A nanobody against a cyclic nucleotide-binding domain-containing protein

Target, a cyclic nucleotide-binding domain-containing protein from Desulfovibrionales (possibly one domain of it): MREIPFDLSDKDILERLKNVPAFDNLPESHIRAVMKAASVCRYEAGETLINQGDCDNRVFFLIFGKLSILVADKQVGQLQRLGDVFGEMGIIDGSPRSATIKADRASLVISLDDTAIGSLGETSKIFVQAVMYRVFAEVLAIRLREANQKITSLQNELDKLKK

Starting nanobody: QVQLQESGGGLVQAGGSLRLSCAASGTDFSLNSKGWYRQAPGKERELVASILFGGFTDYADSVKGRFTISRDNAKNTVYLQMNSLKPEDTAVYYCAVQDLRSRDIDDNILYWGQGTQVTVSS

Structure prediction before any mutation:
């Protein structure tokens, strides 16, 4: 893992962040507040970002690359779209990591942890936390809708088999 | 309108070097990530190298350690330094600009250049 210099005056960076689904409705000032506490990290192919079972309070947003999700060393999914979020539950409720995340190729992520947020002044900390929890709520709402759609699809297929 | 002009292709002996350039004209290119792709006869177009914001680079496995992508934002130009060339590197090389608004990381090319031929003789 290597930390990359990141400057929001770079129009390419800002353009990329504005197209993250969770950030679609955020003012640029909110995006800048989150990024003030964040790190941008490069992972090479084969590197592990998080290990299943670890107590880890980092949250990640995928910017570029492709990541595998592994549970008990078995691949169960991939993260391959701009702004895919992982690790949020560690911040929300302190849960241990439910999966290992591994880079399939060179990947670029935004990393944010409690230590970085905790080092801000009290007003800035509250603001960044409010923005981050709104982002988490949007991501979780999207996942819930997708899960509900999947449940409906599977129920319909099951009904066809029961006729 | 954005136009991409590739240059620096040609015929070279195996083990030799070439430097490709891609100059952009039209709007300011600093907002978009750039890459080099290649297509050999009868094969699919493949990524060779890309360079993103913050200097983040990605390379095809077949060229790692031999090729280096770089850019000069002041000149709106991206370069591909190709060293230790092999006959397998023979292809048309295309400059490309990524659409940073796309949520798809792999299939997000906004503009293509016309291509420049690279031929590596044994």
């Amino acid at each position: 893992m290597r930390e990359i210099p990141f400057d929001l005056s770079d129009k390419d960076i800002l353009e990329r962040l504005k197209n993250v689904p969770a950030f679609d409705n955020l003012p640029e000032s909110h995006i800048r507040a989150v990024m003030k506490a964040a790190s941008v990290c490069r992972y090479e192919a084969g590197e592990t970002l998080i290990n299943q079972g670890d107590c880890d309070n980092r949250v990640f947003f995928l910017i570029f690359g492709k990541l595998s999700i592994l549970v008990a060393d078995k691949q169960v999914g991939q993260l391959q779209r701009l702004g895919d979020v992982f690790g949020e539950m560690g911040i929300i409720d302190g849960s241990p990591r439910s999966a290992t995340i591994k880079a399939d190729r060179a990947s670029l992520v935004i990393s944010l942890d409690d230590t970085a947020i905790g080092s801000l002044g009290e007003t800035s900390k509250i603001f960044v936390q409010a923005v981050m929890y709104r982002v988490f709520a949007e991501v979780l709402a999207i996942r819930l809708r997708e899960a509900n759609q999947k449940i409906t699809s599977l129920q319909n297929e099951l009904d066809k088999l029961k006729k | 309108q954005v136009q991409l002009q590739e240059s620096g292709g040609g015929l070279v002996q195996a083990g030799g070097s070439l430097r490709l350039s891609c100059a952009a004209s039209g709007t300011d290119f600093s907002l978009n990530s750039k890459g080099w792709y290649r297509q050999a006869p009868g094969k699919e177009r493949e990524l060779v190298a890309s360079i993103l914001f913050g200097g983040f680079t990605d390379y095809a496995d077949s060229v790692k350690g031999r090729f280096t992508i770089s850019r000069d934002n002041a000149k709106n130009t991206v370069y591909l330094q190709m060293n230790s060339l092999k006959p397998e590197d023979t292809a048309v090389y295309y400059c490309a600009v990524q659409d940073l608004r796309s949520r798809d990381i792999d299939d997000n090319i906004l503009y293509w250049g016309q291509g420049t031929q690279v031929t590596v003789s044994s």

The site on the target mixes hydrophobic and charged surfaces. Its strands carry I63, F64 and L108, while its helices contribute D12, I13, E15, R16 and N19. Loops add F6, K66, Q80, R81, L82 and R105. Residues are numbered sequentially along each chain, without an antibody numbering scheme.

All structures and binding changes here come from a structure prediction model's assessment of each variant, and none is measured. Each design mutates the best design so far, beginning with a nanobody that the model cannot place reliably on the target.

The first design changes G to R at position 54, in the binder's CDR2, and predicted affinity decreases. A flexible glycine gives way to a long, positive side chain, but neither version has a dependable pose, so contacts cannot explain the result.

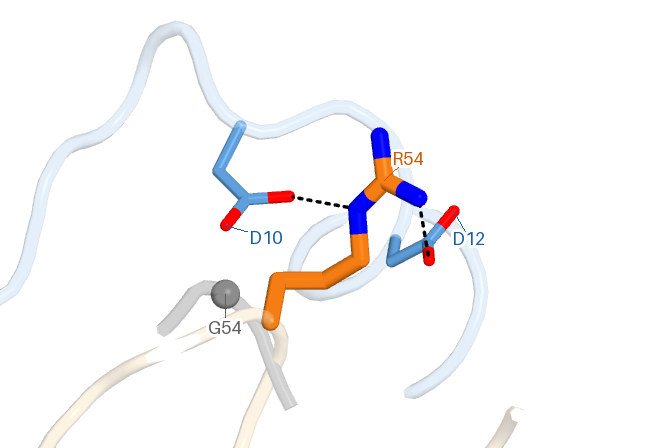
G to R at position 54, with the old binder laid onto the new pose, the old residue in gray, the new in orange, and target D10 and D12 in blue. In every panel, a dashed line is a polar contact in that particular model; the text counts only contacts that most of the models share.

The next design combines L to F at position 31 and N to L at position 32, in CDR1, with F to Y at position 56, in CDR2. It is predicted to weaken binding. CDR1 gains hydrophobic bulk and CDR2 a hydroxyl, but the placement stays uncertain and no single mutation can be blamed.

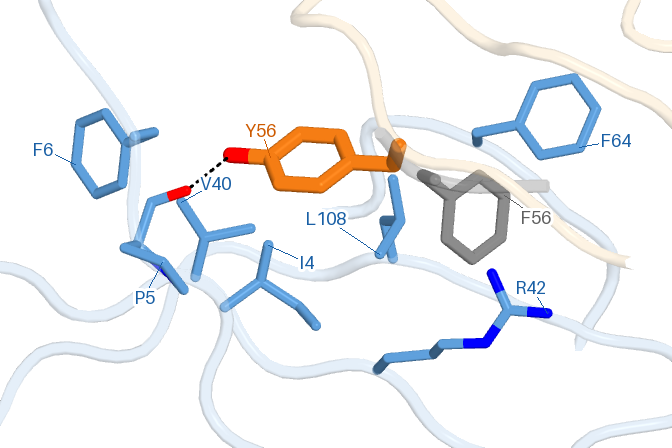
F to Y at position 56, with target residues including F6, R42, F64 and L108.

With L to E at position 31, computed binding goes up, and this becomes the best design so far. The glutamate makes no consistent contact with the target, so its benefit has no direct explanation. The nanobody does now have a defined pose. Binder F53 rests against target F6, D12, I13, R16, I63 and L108, and binder I105 lies along target L62, F64, G65, Q80 and R81.

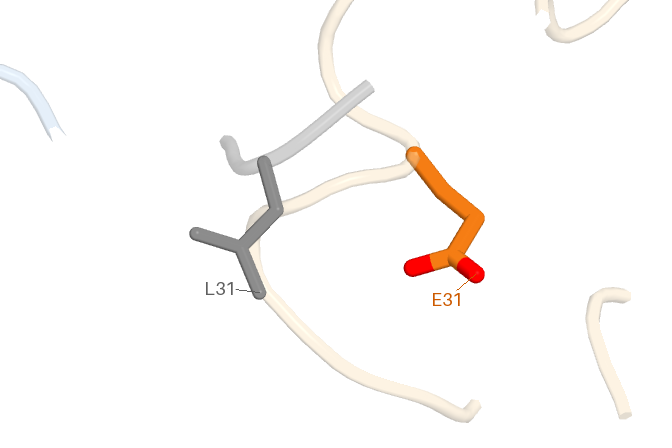
L to E at position 31, with the old binder laid onto the new pose and no target residue near enough to draw.

Changing I to F at position 105, in CDR3, leaves predicted affinity about the same. The ring keeps the isoleucine's partners and adds target I63 and L82. Binder R103 gains a hydrogen bond to the target L82 backbone and a salt bridge with target D84, and binder F56 reaches target S107. Meanwhile, binder F53 leaves target F6, and the binder S102 backbone loses its hydrogen bond to target R16. Gains and losses may cancel, and I105 is kept.

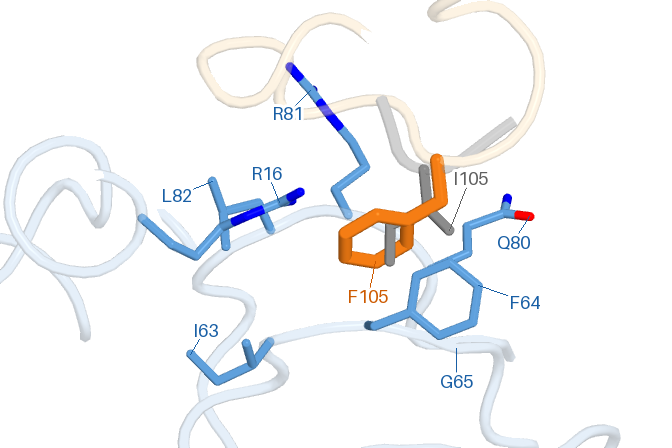
I to F at position 105, with target residues including I63, F64, Q80 and L82.

The mutation F to Q at position 53, in CDR2, is disfavored by the calculation. Phenylalanine sits among the hydrophobic side chains of target F6, I13, I63 and L108, whereas the glutamine variant has no reliable placement. A polar amide is probably a poor substitute for a ring in such greasy surroundings.

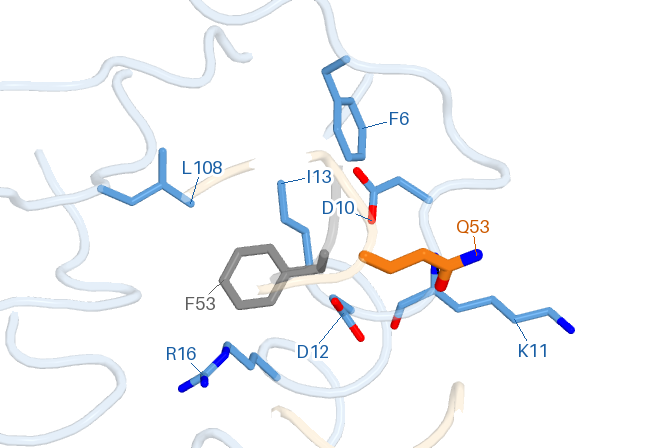
F to Q at position 53, with target residues including F6, I13, R16 and L108.

Three neighboring CDR2 mutations come together: F to I at position 53, G to R at position 54 and G to S at position 55. Predicted affinity decreases. Beforehand, binder F53 occupies its hydrophobic patch, binder G54 grazes target D10 and I13, and binder G55 has no regular partner. Afterward the pose is uncertain. Isoleucine may cover the patch less well than a ring, though its effect is not isolated.

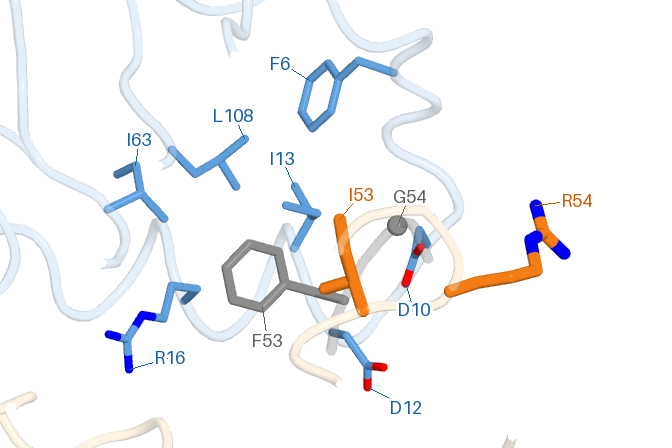
F to I at position 53 and G to R at position 54, with target residues including F6, D10, D12 and I13.

Computed binding goes down with D to N at position 104, in CDR3. Both side chains only brush target R81, while binder D58 loses contact with target F64, and binder I105 with target G65. Asparagine keeps the shape but removes the negative charge, which suggests that an acid is useful near this arginine even without a salt bridge.

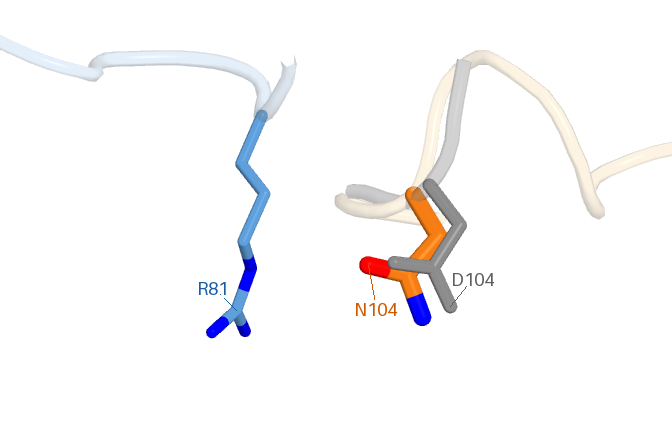
D to N at position 104, with target R81.

Changing S to R at position 33, in CDR1, is predicted to be very damaging. The small serine lightly touches target D12, and with arginine the model no longer settles on a pose. The longer side chain may be hard to accommodate in this version of the binder, but no contacts are available to confirm that.

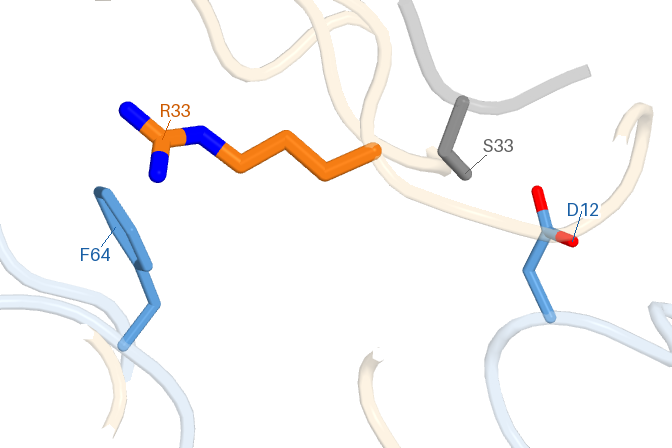
S to R at position 33, with target D12 and F64.

With F to R at position 53, predicted affinity decreases sharply. The ring's packing gives way to an unresolved placement. Although target D12 offers a possible partner, arginine would bring a charge into a largely hydrophobic patch beside target R16, which plausibly accounts for the loss.

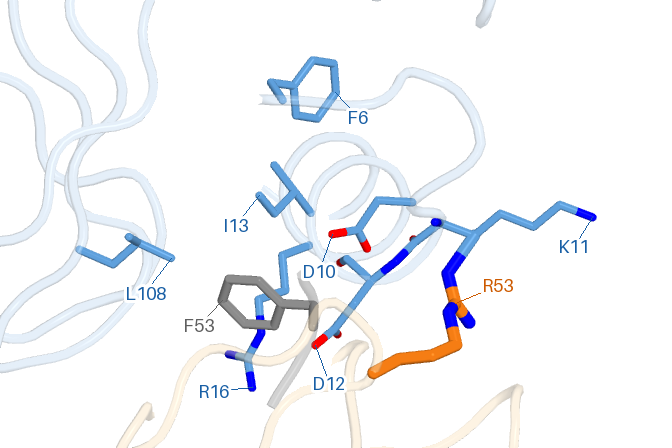
F to R at position 53, with target residues including F6, D12, I13 and R16.

The mutation D to E at position 58, in CDR2, is predicted to strengthen binding. Aspartate lies against target F64, whereas glutamate forms a salt bridge with target R105, probably thanks to the reach of its extra methylene. Binder F53 picks up target F64, while binder L100 leaves target D12 and the binder S102 backbone loses its hydrogen bond to target R16. E58 joins E31 in the best design so far.

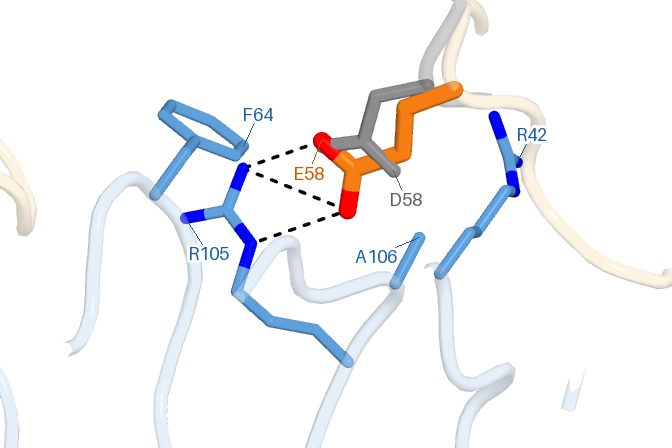
D to E at position 58, with target R42, F64, R105 and A106.

The next design carries S to R at position 33, F to I at position 53 and I to F at position 105. Computed binding goes down steeply. Binder S33 has no stable contact to lose, but binder F53 and I105 both pack broadly, and the variant cannot be placed with confidence. Removing F53 is a reasonable suspect, given the earlier substitutions there, though the three effects cannot be separated.

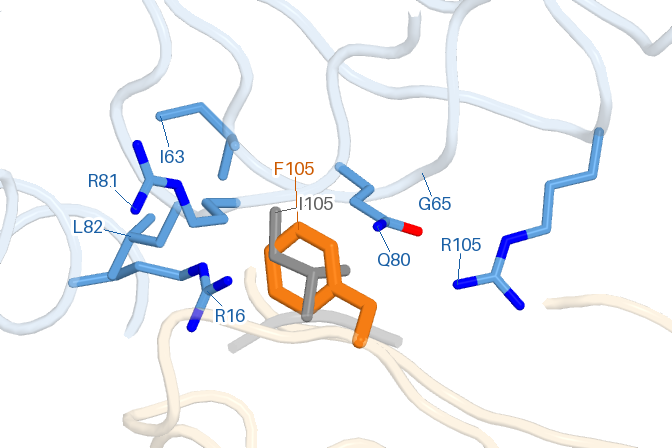
I to F at position 105, with target residues including I63, G65, Q80 and L82.

Another design carries S to R at position 33, G to S at position 55 and, in CDR3, L to F at position 110. Predicted affinity increases greatly, and all three mutations are carried forward. None of the old residues contacts the target consistently. Now binder R33 lies against target F64, despite the like charge of target R105 nearby, binder S55 skims target I4, and binder F110 has no steady partner.

Elsewhere, binder F53 gives up target F64, while binder E31 packs against target R16, forms a salt bridge with it and hydrogen bonds to target N19. This engagement of CDR1 may underlie the gain, but no one mutation earns the credit. Arginine at position 33 is strongly disfavored in the earlier designs, so its value seems to depend on the surrounding sequence.

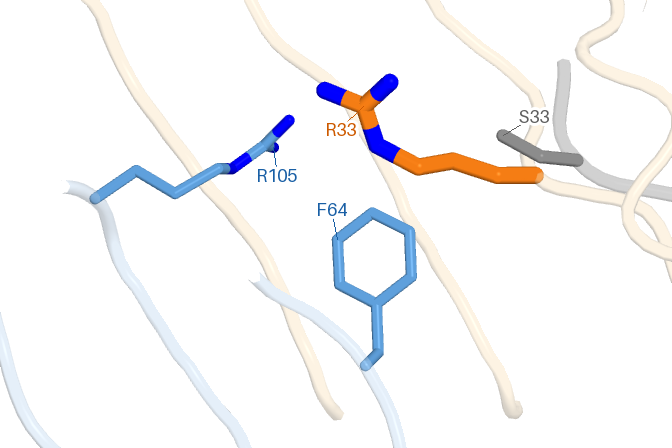
S to R at position 33, with target F64 and R105.

Together, L to G at position 52, F to E at position 56 and I to T at position 105 are predicted to weaken binding severely. All three original binder residues touch target F64. Binder F56 also covers target R42, A106, S107 and L108, and binder I105 shares a backbone hydrogen bond with target Q80. The variant has no trustworthy pose, probably because so much hydrophobic surface around target F64 disappears at once.

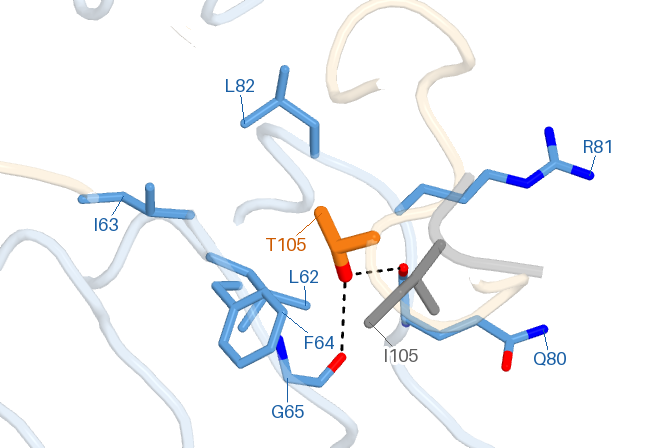
I to T at position 105, with target residues including F64, G65, Q80 and R81.

The combination of S to N at position 30, F to T at position 53 and D to N at position 106 is strongly disfavored by the calculation. In CDR1, binder N30 rests on target E15, which serine only grazes. Binder T53 retains just target I13 from the ring's patch. In CDR3, binder N106 keeps the hydrogen bond to target Q80 but loses the salt bridge with target K66. Binder E31 also loses its salt bridge with target R16, and binder I105 its packing on target K66 and Q80. Lost packing and lost charge pairs probably both contribute.

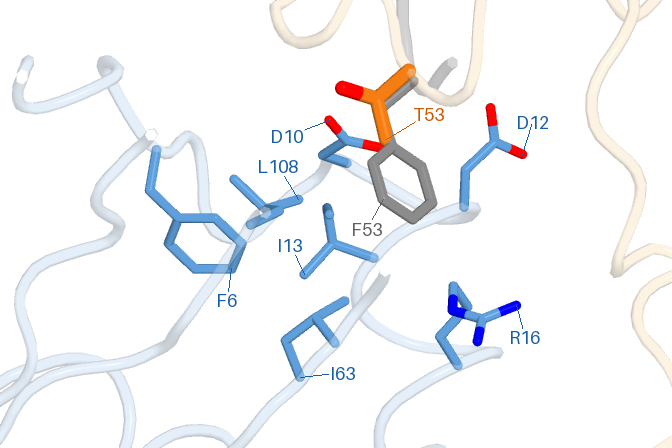
F to T at position 53, with target residues including F6, I13, I63 and L108.

Changing R to F at position 33 makes predicted affinity decrease markedly. The ring still contacts target F64, as the arginine does, but binder E31 loses both its packing and its salt bridge with target R16. Touching target F64 is apparently only part of what arginine provides here.

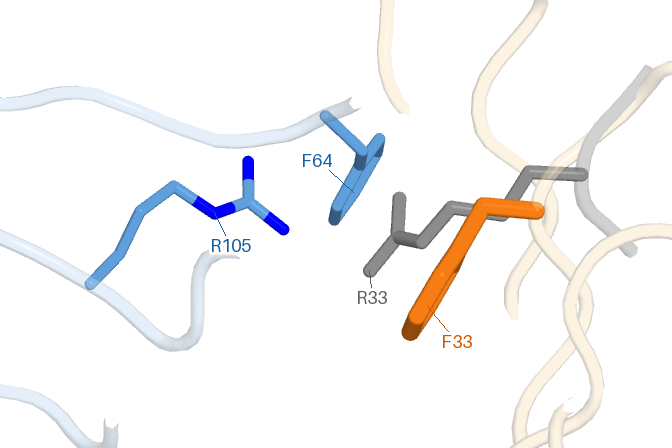
R to F at position 33, with target F64 and R105.

With R to L at position 33, computed binding goes down by a large margin. Leucine also reaches target F64. Binder E31 gains a hydrogen bond to the target R16 backbone, but loses its packing and salt bridge with that residue and its hydrogen bond to target N19. Both hydrophobic replacements remove the like charge near target R105 and still fare poorly, suggesting that in this background binder R33 helps position CDR1.

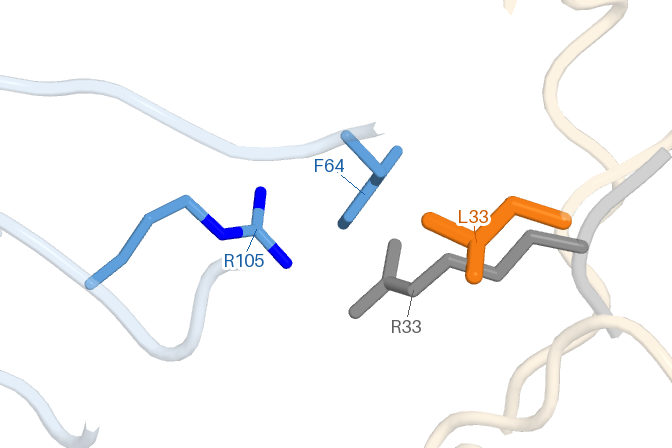
R to L at position 33, with target F64 and R105.

The mutation L to F at position 52, in CDR2, is predicted to weaken binding. Either side chain sits against target F64. With the larger one, binder F56 reaches target I4, but binder F53 loses target F6 and D12. The added bulk may nudge the neighboring ring out of its preferred seat, and L52 is kept.

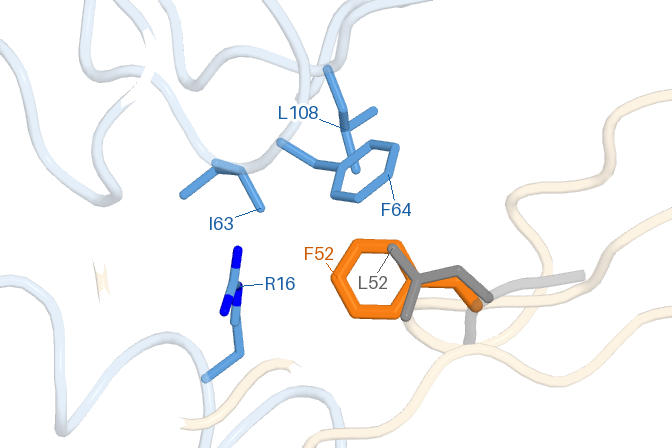
L to F at position 52, with target R16, I63, F64 and L108.

The best design overall carries L to E at position 31, S to R at position 33, G to S at position 55, D to E at position 58 and L to F at position 110. Its predicted binding is far stronger than that of the starting nanobody, and its interface is modelled with confidence.

Final nanobody: QVQLQESGGGLVQAGGSLRLSCAASGTDFSENRKGWYRQAPGKERELVASILFGSFTEYADSVKGRFTISRDNAKNTVYLQMNSLKPEDTAVYYCAVQDLRSRDIDDNIFYWGQGTQVTVSS

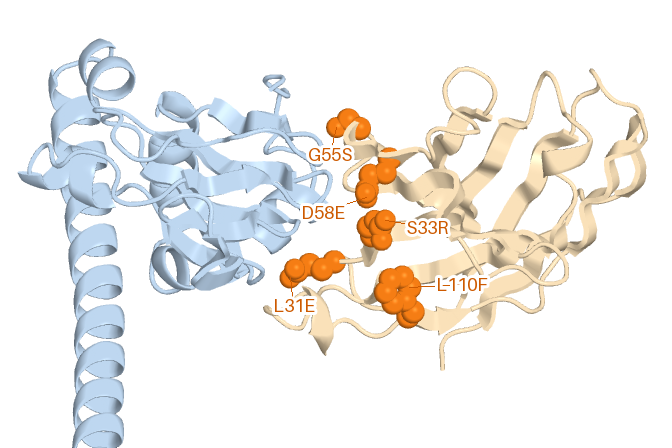
The whole final complex, with the target in pale blue, the binder in pale orange and the side chains that differ from the start as orange spheres.

Against this target, the predictions favor a hydrophobic center surrounded by charge pairs. Binder position 53 does best with phenylalanine, set against target F6, I13, I63 and L108. Binder L52, F56 and I105 gather around target F64. Extra bulk brings no predicted benefit there, since phenylalanine is disfavored at position 52 and merely tolerated at position 105 when tried alone.

Around that center, the calculation favors acids facing the target's basic residues: binder E31 with target R16, binder E58 with target R105, binder D104 near target R81 and, less certainly, binder D106 with target K66. Binder R71, in the framework, pairs with target D10 and D12, and binder R103 with target D84, although neither is tested by mutation. Arginine is favored at binder position 33 in the background containing S55, E58 and F110, and the separate roles of S55 and F110 are unknown. The predictions argue against replacing binder F53, stripping the hydrophobic cover from target F64, neutralizing the contacting CDR3 acids, or trading binder R33 for a hydrophobic residue.